Student: How does a helical minibinder grip a surface made mostly of strands, where greasy side chains lie among threonines and charged groups? That is the problem with this bacterial DUF3617 domain-containing protein.

The target: MSMMKIAAKLSVALLVTIPVNSVFAGGHMKGWEATGTQIPISSETVTGKTGSITHMKSTDIWDYSKAPEGMPRVVKATCHNTVVTNSGGSMLGGIGVCESVDPNGDVSLFYGTFGKDGVYSATMAQGTGVYEKYVGLEITGGFIGQLPDGSGIYHMTPK

The starting binder: MRRRSPELERALQRVREREERYFGPEGRPADPRDEERLLEALRALMAAYMRDMGYSDEEIDEVLR

Tutor: It has to cover nonpolar patches without stranding charges away from water or a partner. Every structure and binding outcome here is computed, and none is measured. Each candidate is built on the best design so far, the reference, and compared with it. Mutations always belong to the binder.

Student: Binder Glu35, in helix 2, forms a salt bridge with target Arg73, while Glu58 has no steady partner. Does E35Y+E58Q bind more tightly or more loosely?

Tutor: More loosely, by prediction, and it cannot be placed reliably on the target. Losing the charge pair is a plausible cause, though the mutations aren't separated.

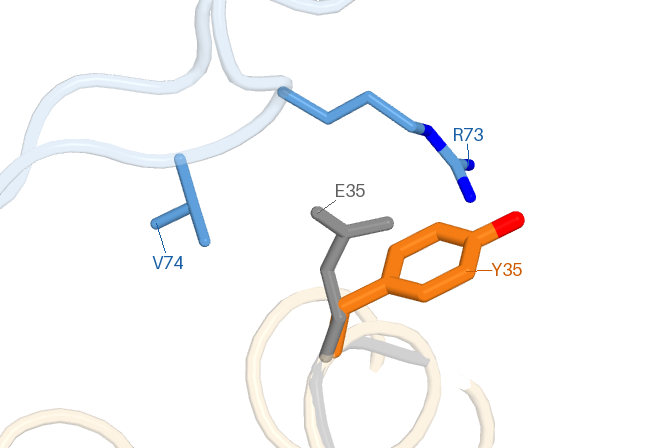
E35Y overlaid on the earlier pose near target Arg73 and Val74, with the old side chain gray, the new one orange and target residues blue. Only one of the repeated predictions is pictured each time, with dashes for its possible hydrogen bonds; the text counts only contacts that most of the models share.

Student: Is it true that E35Y+L39V+E59V leaves binding unaffected? Besides that bridge, it alters Leu39, which rests on target Arg73 and Val74, and Glu59, which meets target Ile6.

Tutor: No, predicted binding drops, and the pose is uncertain. The shorter valine may loosen the same patch that loses its acid.

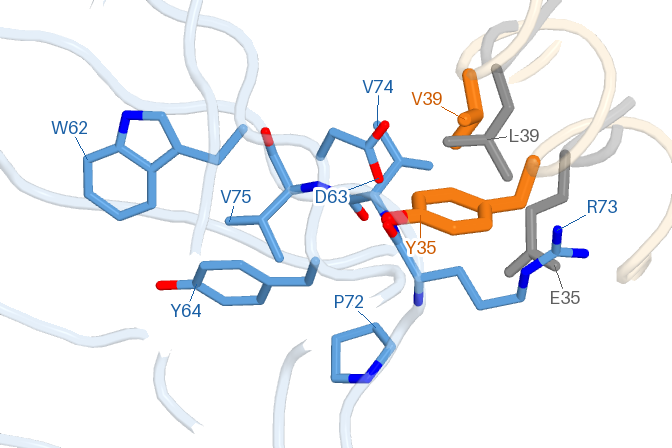
E35Y+L39V overlaid on the earlier pose, around target Asp63, Arg73 and Val74.

Student: Binder Glu36 also pairs with target Arg73, and Leu42 lies against target Thr37, Ile61 and Asp63. Would E36Y+L42M+E59Y give me a better binder?

Tutor: No, a worse one is predicted. With no dependable pose, I can only suspect the loss of this other acid beside Arg73.

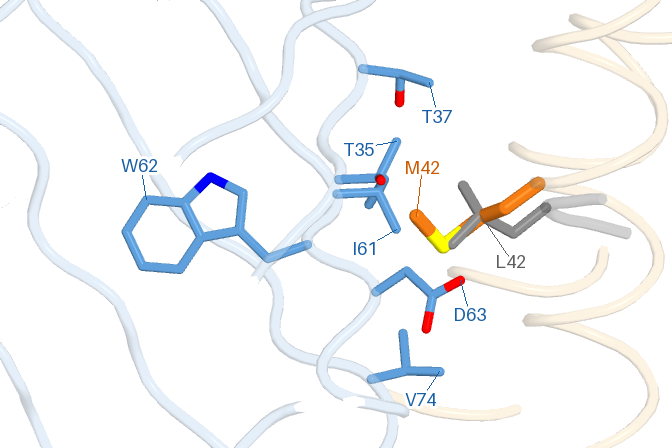
L42M among target Thr37, Ile61 and Asp63.

Student: R4K+E36D+L42R+Y49M revisits two of those positions. Loop residue Arg4 pairs with target Asp149, and Tyr49 covers target Thr37, Leu147 and Ser151 through Ile153. Tighter or looser?

Tutor: Far tighter in the model, so this becomes the reference. Lys4 and Asp36 keep their salt bridges. Arg42 pairs with target Asp63 and hydrogen-bonds to Thr35 and the backbones of Thr35 and Ile61, while Met49 sits on target Gly152 and Ile153. The polar network may help, or flexible methionine may fit the strand better than a ring; neither is tested alone.

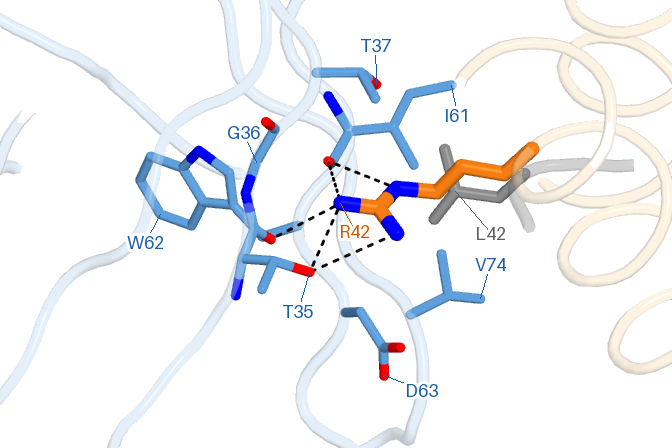
L42R with target Thr35, Ile61 and Asp63.

Student: Binder Tyr22 touches target Val74 and Pro103, Leu38 shares that valine, and Tyr55 meets target Ala8 and hydrogen-bonds to the Ile144 backbone. Does Y22F+L38E+Y55F leave binding unchanged?

Tutor: No, it is expected to fall. Phe22 keeps only Pro103, Glu38 puts a charge against Val74, and Phe55 touches Ile144 without the hydrogen bond. Any of these could cost something, since burying an acid is expensive and phenylalanine has no hydroxyl.

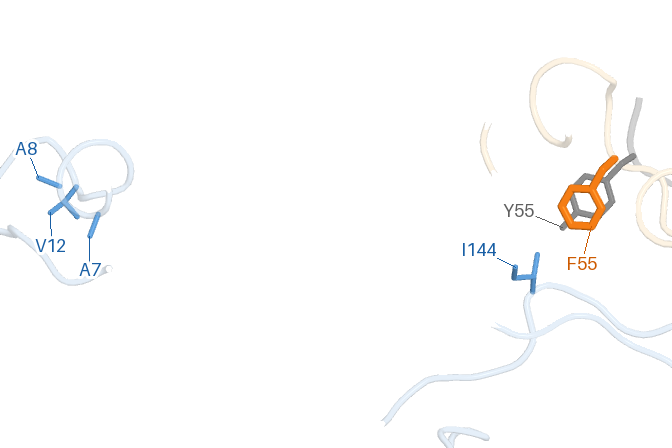
Y55F near target Ala8 and Ile144.

Student: Would E19F+R42A+M53D be an improvement? Besides Arg42 and its network, it replaces Glu19, paired with target Lys76, and Met53, lying along target Gly145 through Leu147.

Tutor: No, the prediction is far worse, with no trustworthy placement. Removing salt bridges while swapping a nonpolar contact for an acid probably weakens several regions together.

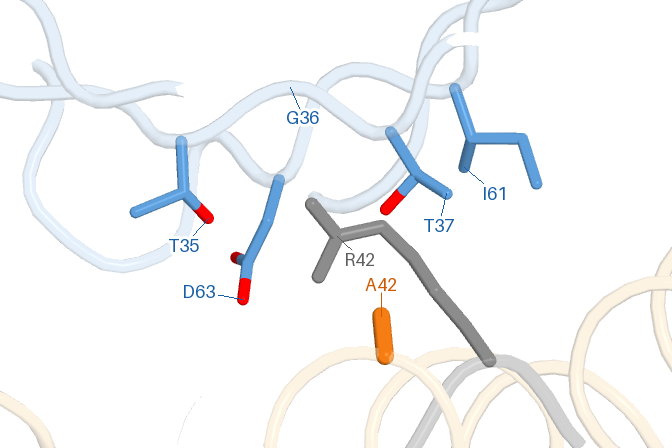
R42A beside target Thr35, Ile61 and Asp63.

Student: Does E35A+M53L tighten or loosen binding? It changes the glutamate at target Arg73 and that same methionine.

Tutor: It loosens predicted binding greatly. Ala35 still touches Arg73 but cannot pair with its charge. Leu53 keeps methionine's partners, although binder Leu45 and Asp52 lose target Ile39 and Leu147, respectively. I suspect the missing bridge, without excluding leucine's branched shape.

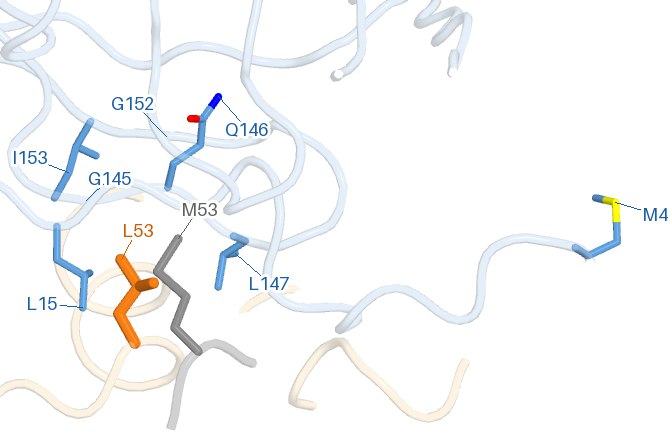
M53L against target Gly145, Gln146 and Leu147.

Student: E35D+R42P keeps an acid facing target Arg73 and replaces the arginine paired with target Asp63. Is binding unaffected?

Tutor: No, computed binding drops and the pose shifts. Asp35 only grazes Arg73, and Pro42 meets target Ile61 and Val74, while binder Arg43 takes over Asp63. Aspartate may be too short, and proline, lacking a backbone NH, may disturb helix 2.

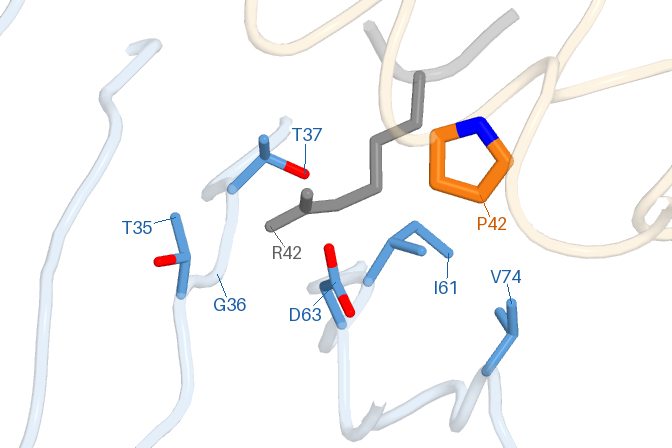
R42P near target Ile61, Asp63 and Val74.

Student: Would ordering E35M+L38V+L39R get me a better binder? Together, the old residues cover target Asp63, Arg73 and Val74.

Tutor: No, a far worse one by prediction, with no settled pose. Removing an acid and adding arginine beside target Arg73 could turn attraction into repulsion.

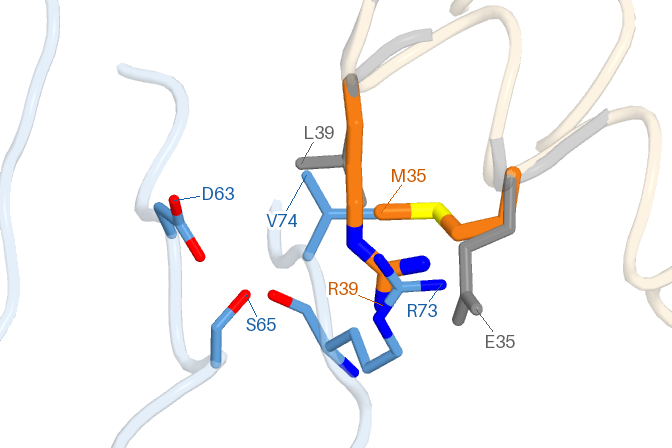
L39R+E35M overlaid on the earlier pose, near target Asp63, Arg73 and Val74.

Student: Binder Met46 contacts target Thr37 and Ile153, a helical turn from Met49 on target Gly152 and Ile153. Does M46W+M49L hold more tightly or more loosely?

Tutor: Far more loosely, as modelled. Trp46 reaches target Thr35, Ile144 and Ile153, and Leu49 moves to target Leu147 and Ser151. Binder Arg42 loses its hydrogen bond to the Ile61 backbone, so perhaps the bulky ring keeps the helix from seating closely.

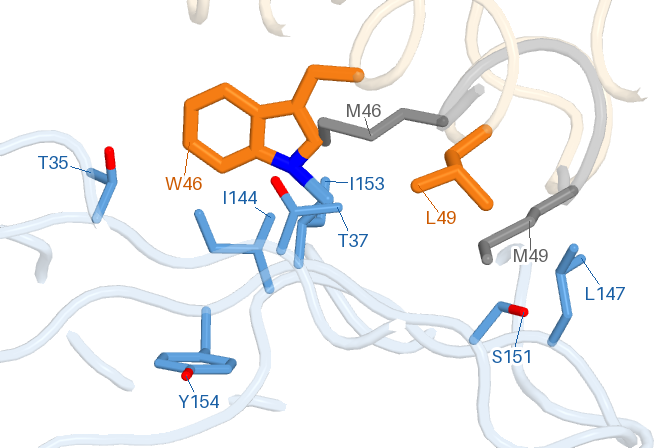
M46W+M49L among target Thr35, Ile144, Leu147 and Ile153.

Student: Is it true that E35D+M49N makes no difference? Those positions face target Arg73 and the Gly152 and Ile153 patch.

Tutor: No, predicted binding falls, and the binder shifts. Asp35 touches target Arg73 and Val74 without a salt bridge, and Asn49 leaves the patch to hydrogen-bond with target Asp149. A new hydrogen bond apparently need not repay lost charge pairing and nonpolar contact.

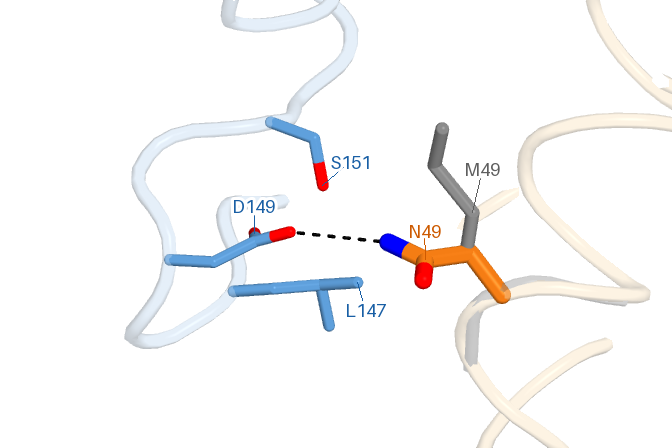
M49N near target Leu147, Asp149 and Ser151, with the old binder overlaid on the new pose.

Student: Binder Lys4 pairs with target Asp149, while Val63, in helix 3, has no steady contact. Would K4R+V63F give me a better binder?

Tutor: Yes, a better one is predicted, and it becomes the reference. Arg4 keeps the bridge, and Phe63 reaches target Ile144 and Ile153. The ring likely covers hydrophobic surface beyond valine's reach, although the restored arginine may contribute.

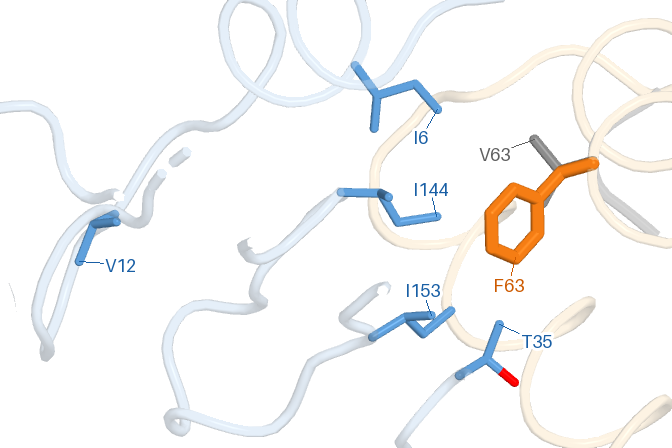
V63F beside target Ile144 and Ile153.

Student: V15A+E19K+E35K+M50N reverses the charges facing target Lys76 and Arg73. Binder Val15 just brushes target Ile61, and Met50 touches target Ile153. Tighter or looser?

Tutor: Far looser in the prediction, and no reliable complex emerges. Both lysines would face positive residues, so repulsion is a reasonable guess, perhaps compounded by lost nonpolar contact.

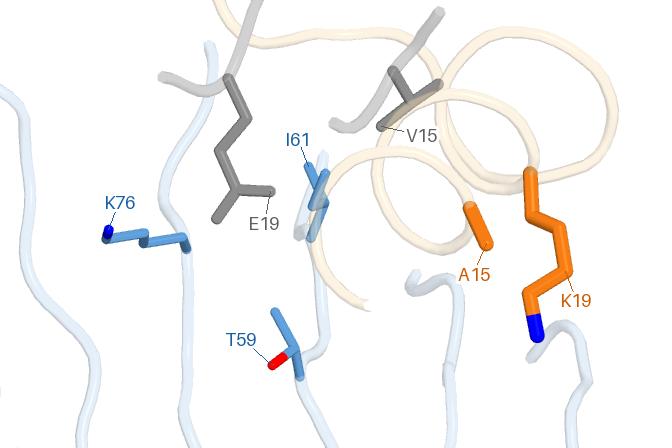
E19K+V15A overlaid on the earlier pose, near target Thr59, Ile61 and Lys76.

Student: Does Y22W+Y55F+F63W leave binding as it is? The old rings meet target Val74 and Pro103, the Ile144 backbone, and the Ile144 and Ile153 patch, respectively.

Tutor: No, modelled binding declines. Both tryptophans keep the old partners, and Trp63 adds target Thr35, but Phe55 scarcely reaches Ile144. Both candidates containing Y55F lose the backbone hydrogen bond and fare worse, which suggests, without proving, that the hydroxyl matters.

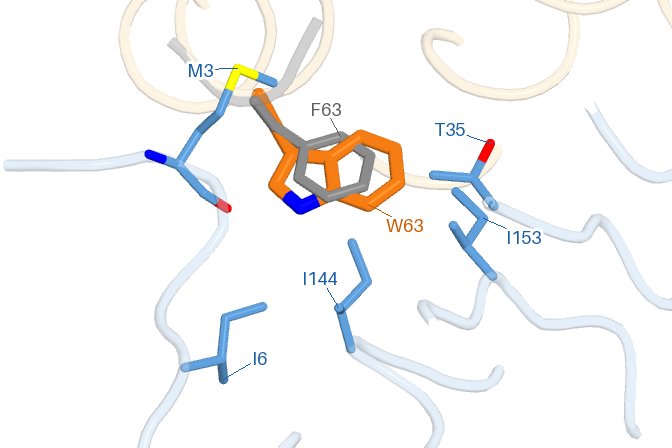
F63W with target Thr35, Ile144 and Ile153.

Student: Binder Leu45 and Met46 both touch target Thr37, and the methionine also meets Ile153. Would L45V+M46P serve me better?

Tutor: No, it is predicted to be worse. The pose moves, Val45 meets target Ile61, and Pro46 hardly contacts the old partners. Binder Phe23 also loses target Val75 and Lys76. Both new residues suit helices poorly, which might explain such distant effects.

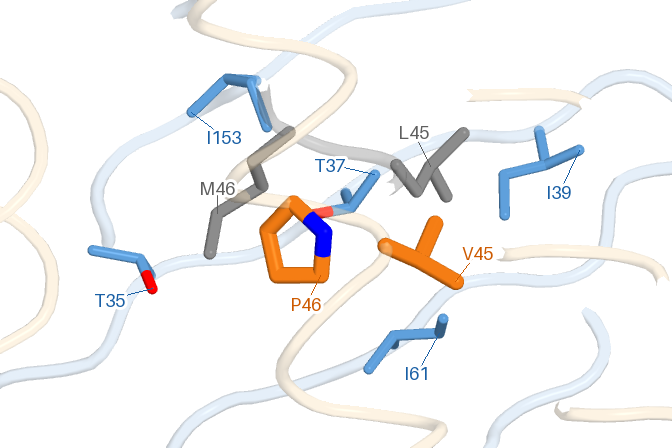
L45V+M46P near target Thr37, Ile61 and Ile153.

Student: What about A30P+R33E+R42L? Binder Ala30 and Arg33 have no steady contacts, while Arg42 has its hydrogen bonds and its bridge to target Asp63. Is binding tighter or looser?

Tutor: Tighter by prediction, making this the reference. Pro30 rests on target Pro103, Glu33 has no steady partner, and Leu42 lies against target Ile61 and Asp63. Binder Met49 gains target Thr37 and Leu147. So the arginine network seems dispensable here. Proline may stiffen its loop, and leucine is cheaper to bury, but the credit can't be divided.

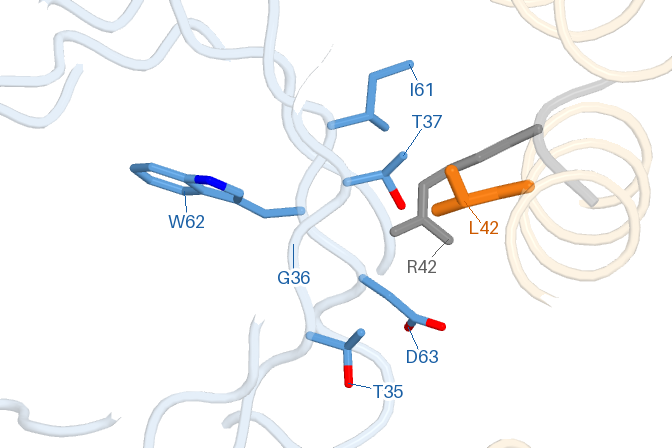
R42L among target Thr35, Ile61 and Asp63.

Student: Is V15L+P30S+E35A+F63V neutral? Binder Val15 skims target Ile39 and Ile61, Pro30 and Glu35 hold target Pro103 and Arg73, and Phe63 covers target Thr35, Ile144 and Ile153.

Tutor: No, binding is expected to drop. Leu15 settles against Ile61, but Ser30 loses Pro103, and Ala35 and Val63 retain only glancing contacts. Those losses probably outweigh the gain.

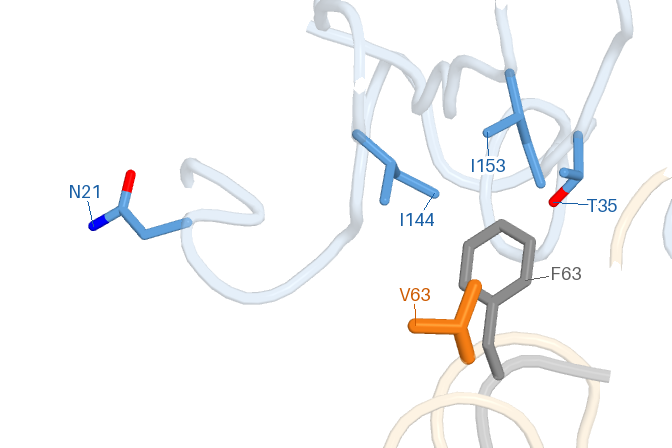
F63V near target Thr35, Ile144 and Ile153.

Student: Binder Phe23, in helix 1, lies across target Val75, Lys76, Asp102 and Pro103, and Met46 now touches target Ile153. Would F23L+M46F give me a better binder?

Tutor: No, a far worse one is predicted. Leu23 loses Val75. Phe46 spreads onto target Thr35 through Thr37 and Asp63, yet binder Leu45 loses Thr37 and Met49 loses Leu147. As with tryptophan, a ring at 46 may crowd its neighbours, though shrinking Phe23 could matter as much.

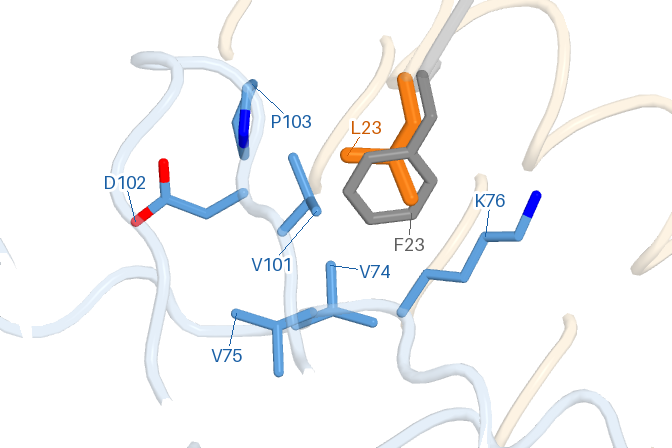
F23L beside target Val75, Lys76, Asp102 and Pro103.

Student: Which design comes out best overall?

Tutor: The one carrying A30P+R33E+E36D+Y49M+V63F, with positions 4 and 42 back at their starting residues. It is predicted to bind far better than the start, with a confidently modelled interface.

Its sequence: MRRRSPELERALQRVREREERYFGPEGRPPDPEDEDRLLEALRALMAAMMRDMGYSDEEIDEFLR

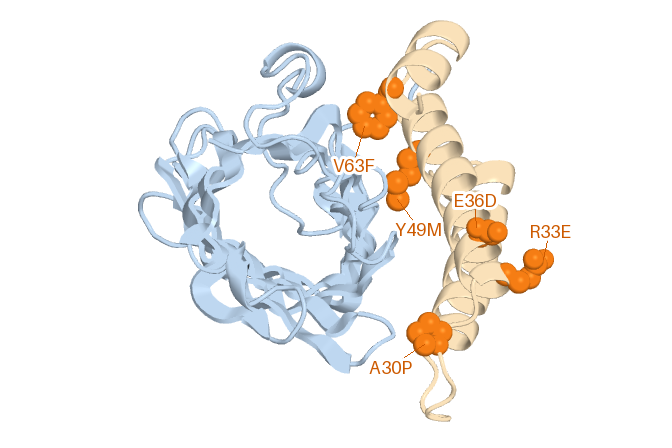
The final complex, with the target pale blue, the binder pale orange and side chains that differ from the start as orange spheres.

Student: So what does this target want from a binder?

Tutor: Since the mutations come in groups, each preference is an inference. The predictions favor acids facing the target's positive residues: Glu19 for Lys76, and Glu35 with Asp36 for Arg73. Every candidate replacing Glu35 fares worse, even with aspartate, so reach seems to count alongside charge.

They also favor fitted nonpolar cover. Binder Tyr22, Phe23, Pro30, Leu38 and Leu39 gather around target Val74 and Pro103. Binder methionines 46, 49, 50 and 53, with Phe63, cover the strands bearing target Ile144, Leu147 and Ile153, while binder Tyr55 supplies a hydrogen bond to the target's backbone. Position 42 accommodates leucine or arginine, and position 4 arginine or lysine.

They argue against proline in the middle of helix 2, aromatic rings at 46, polar replacements on the hydrophobic patches, and positive charges opposite target Arg73 or Lys76.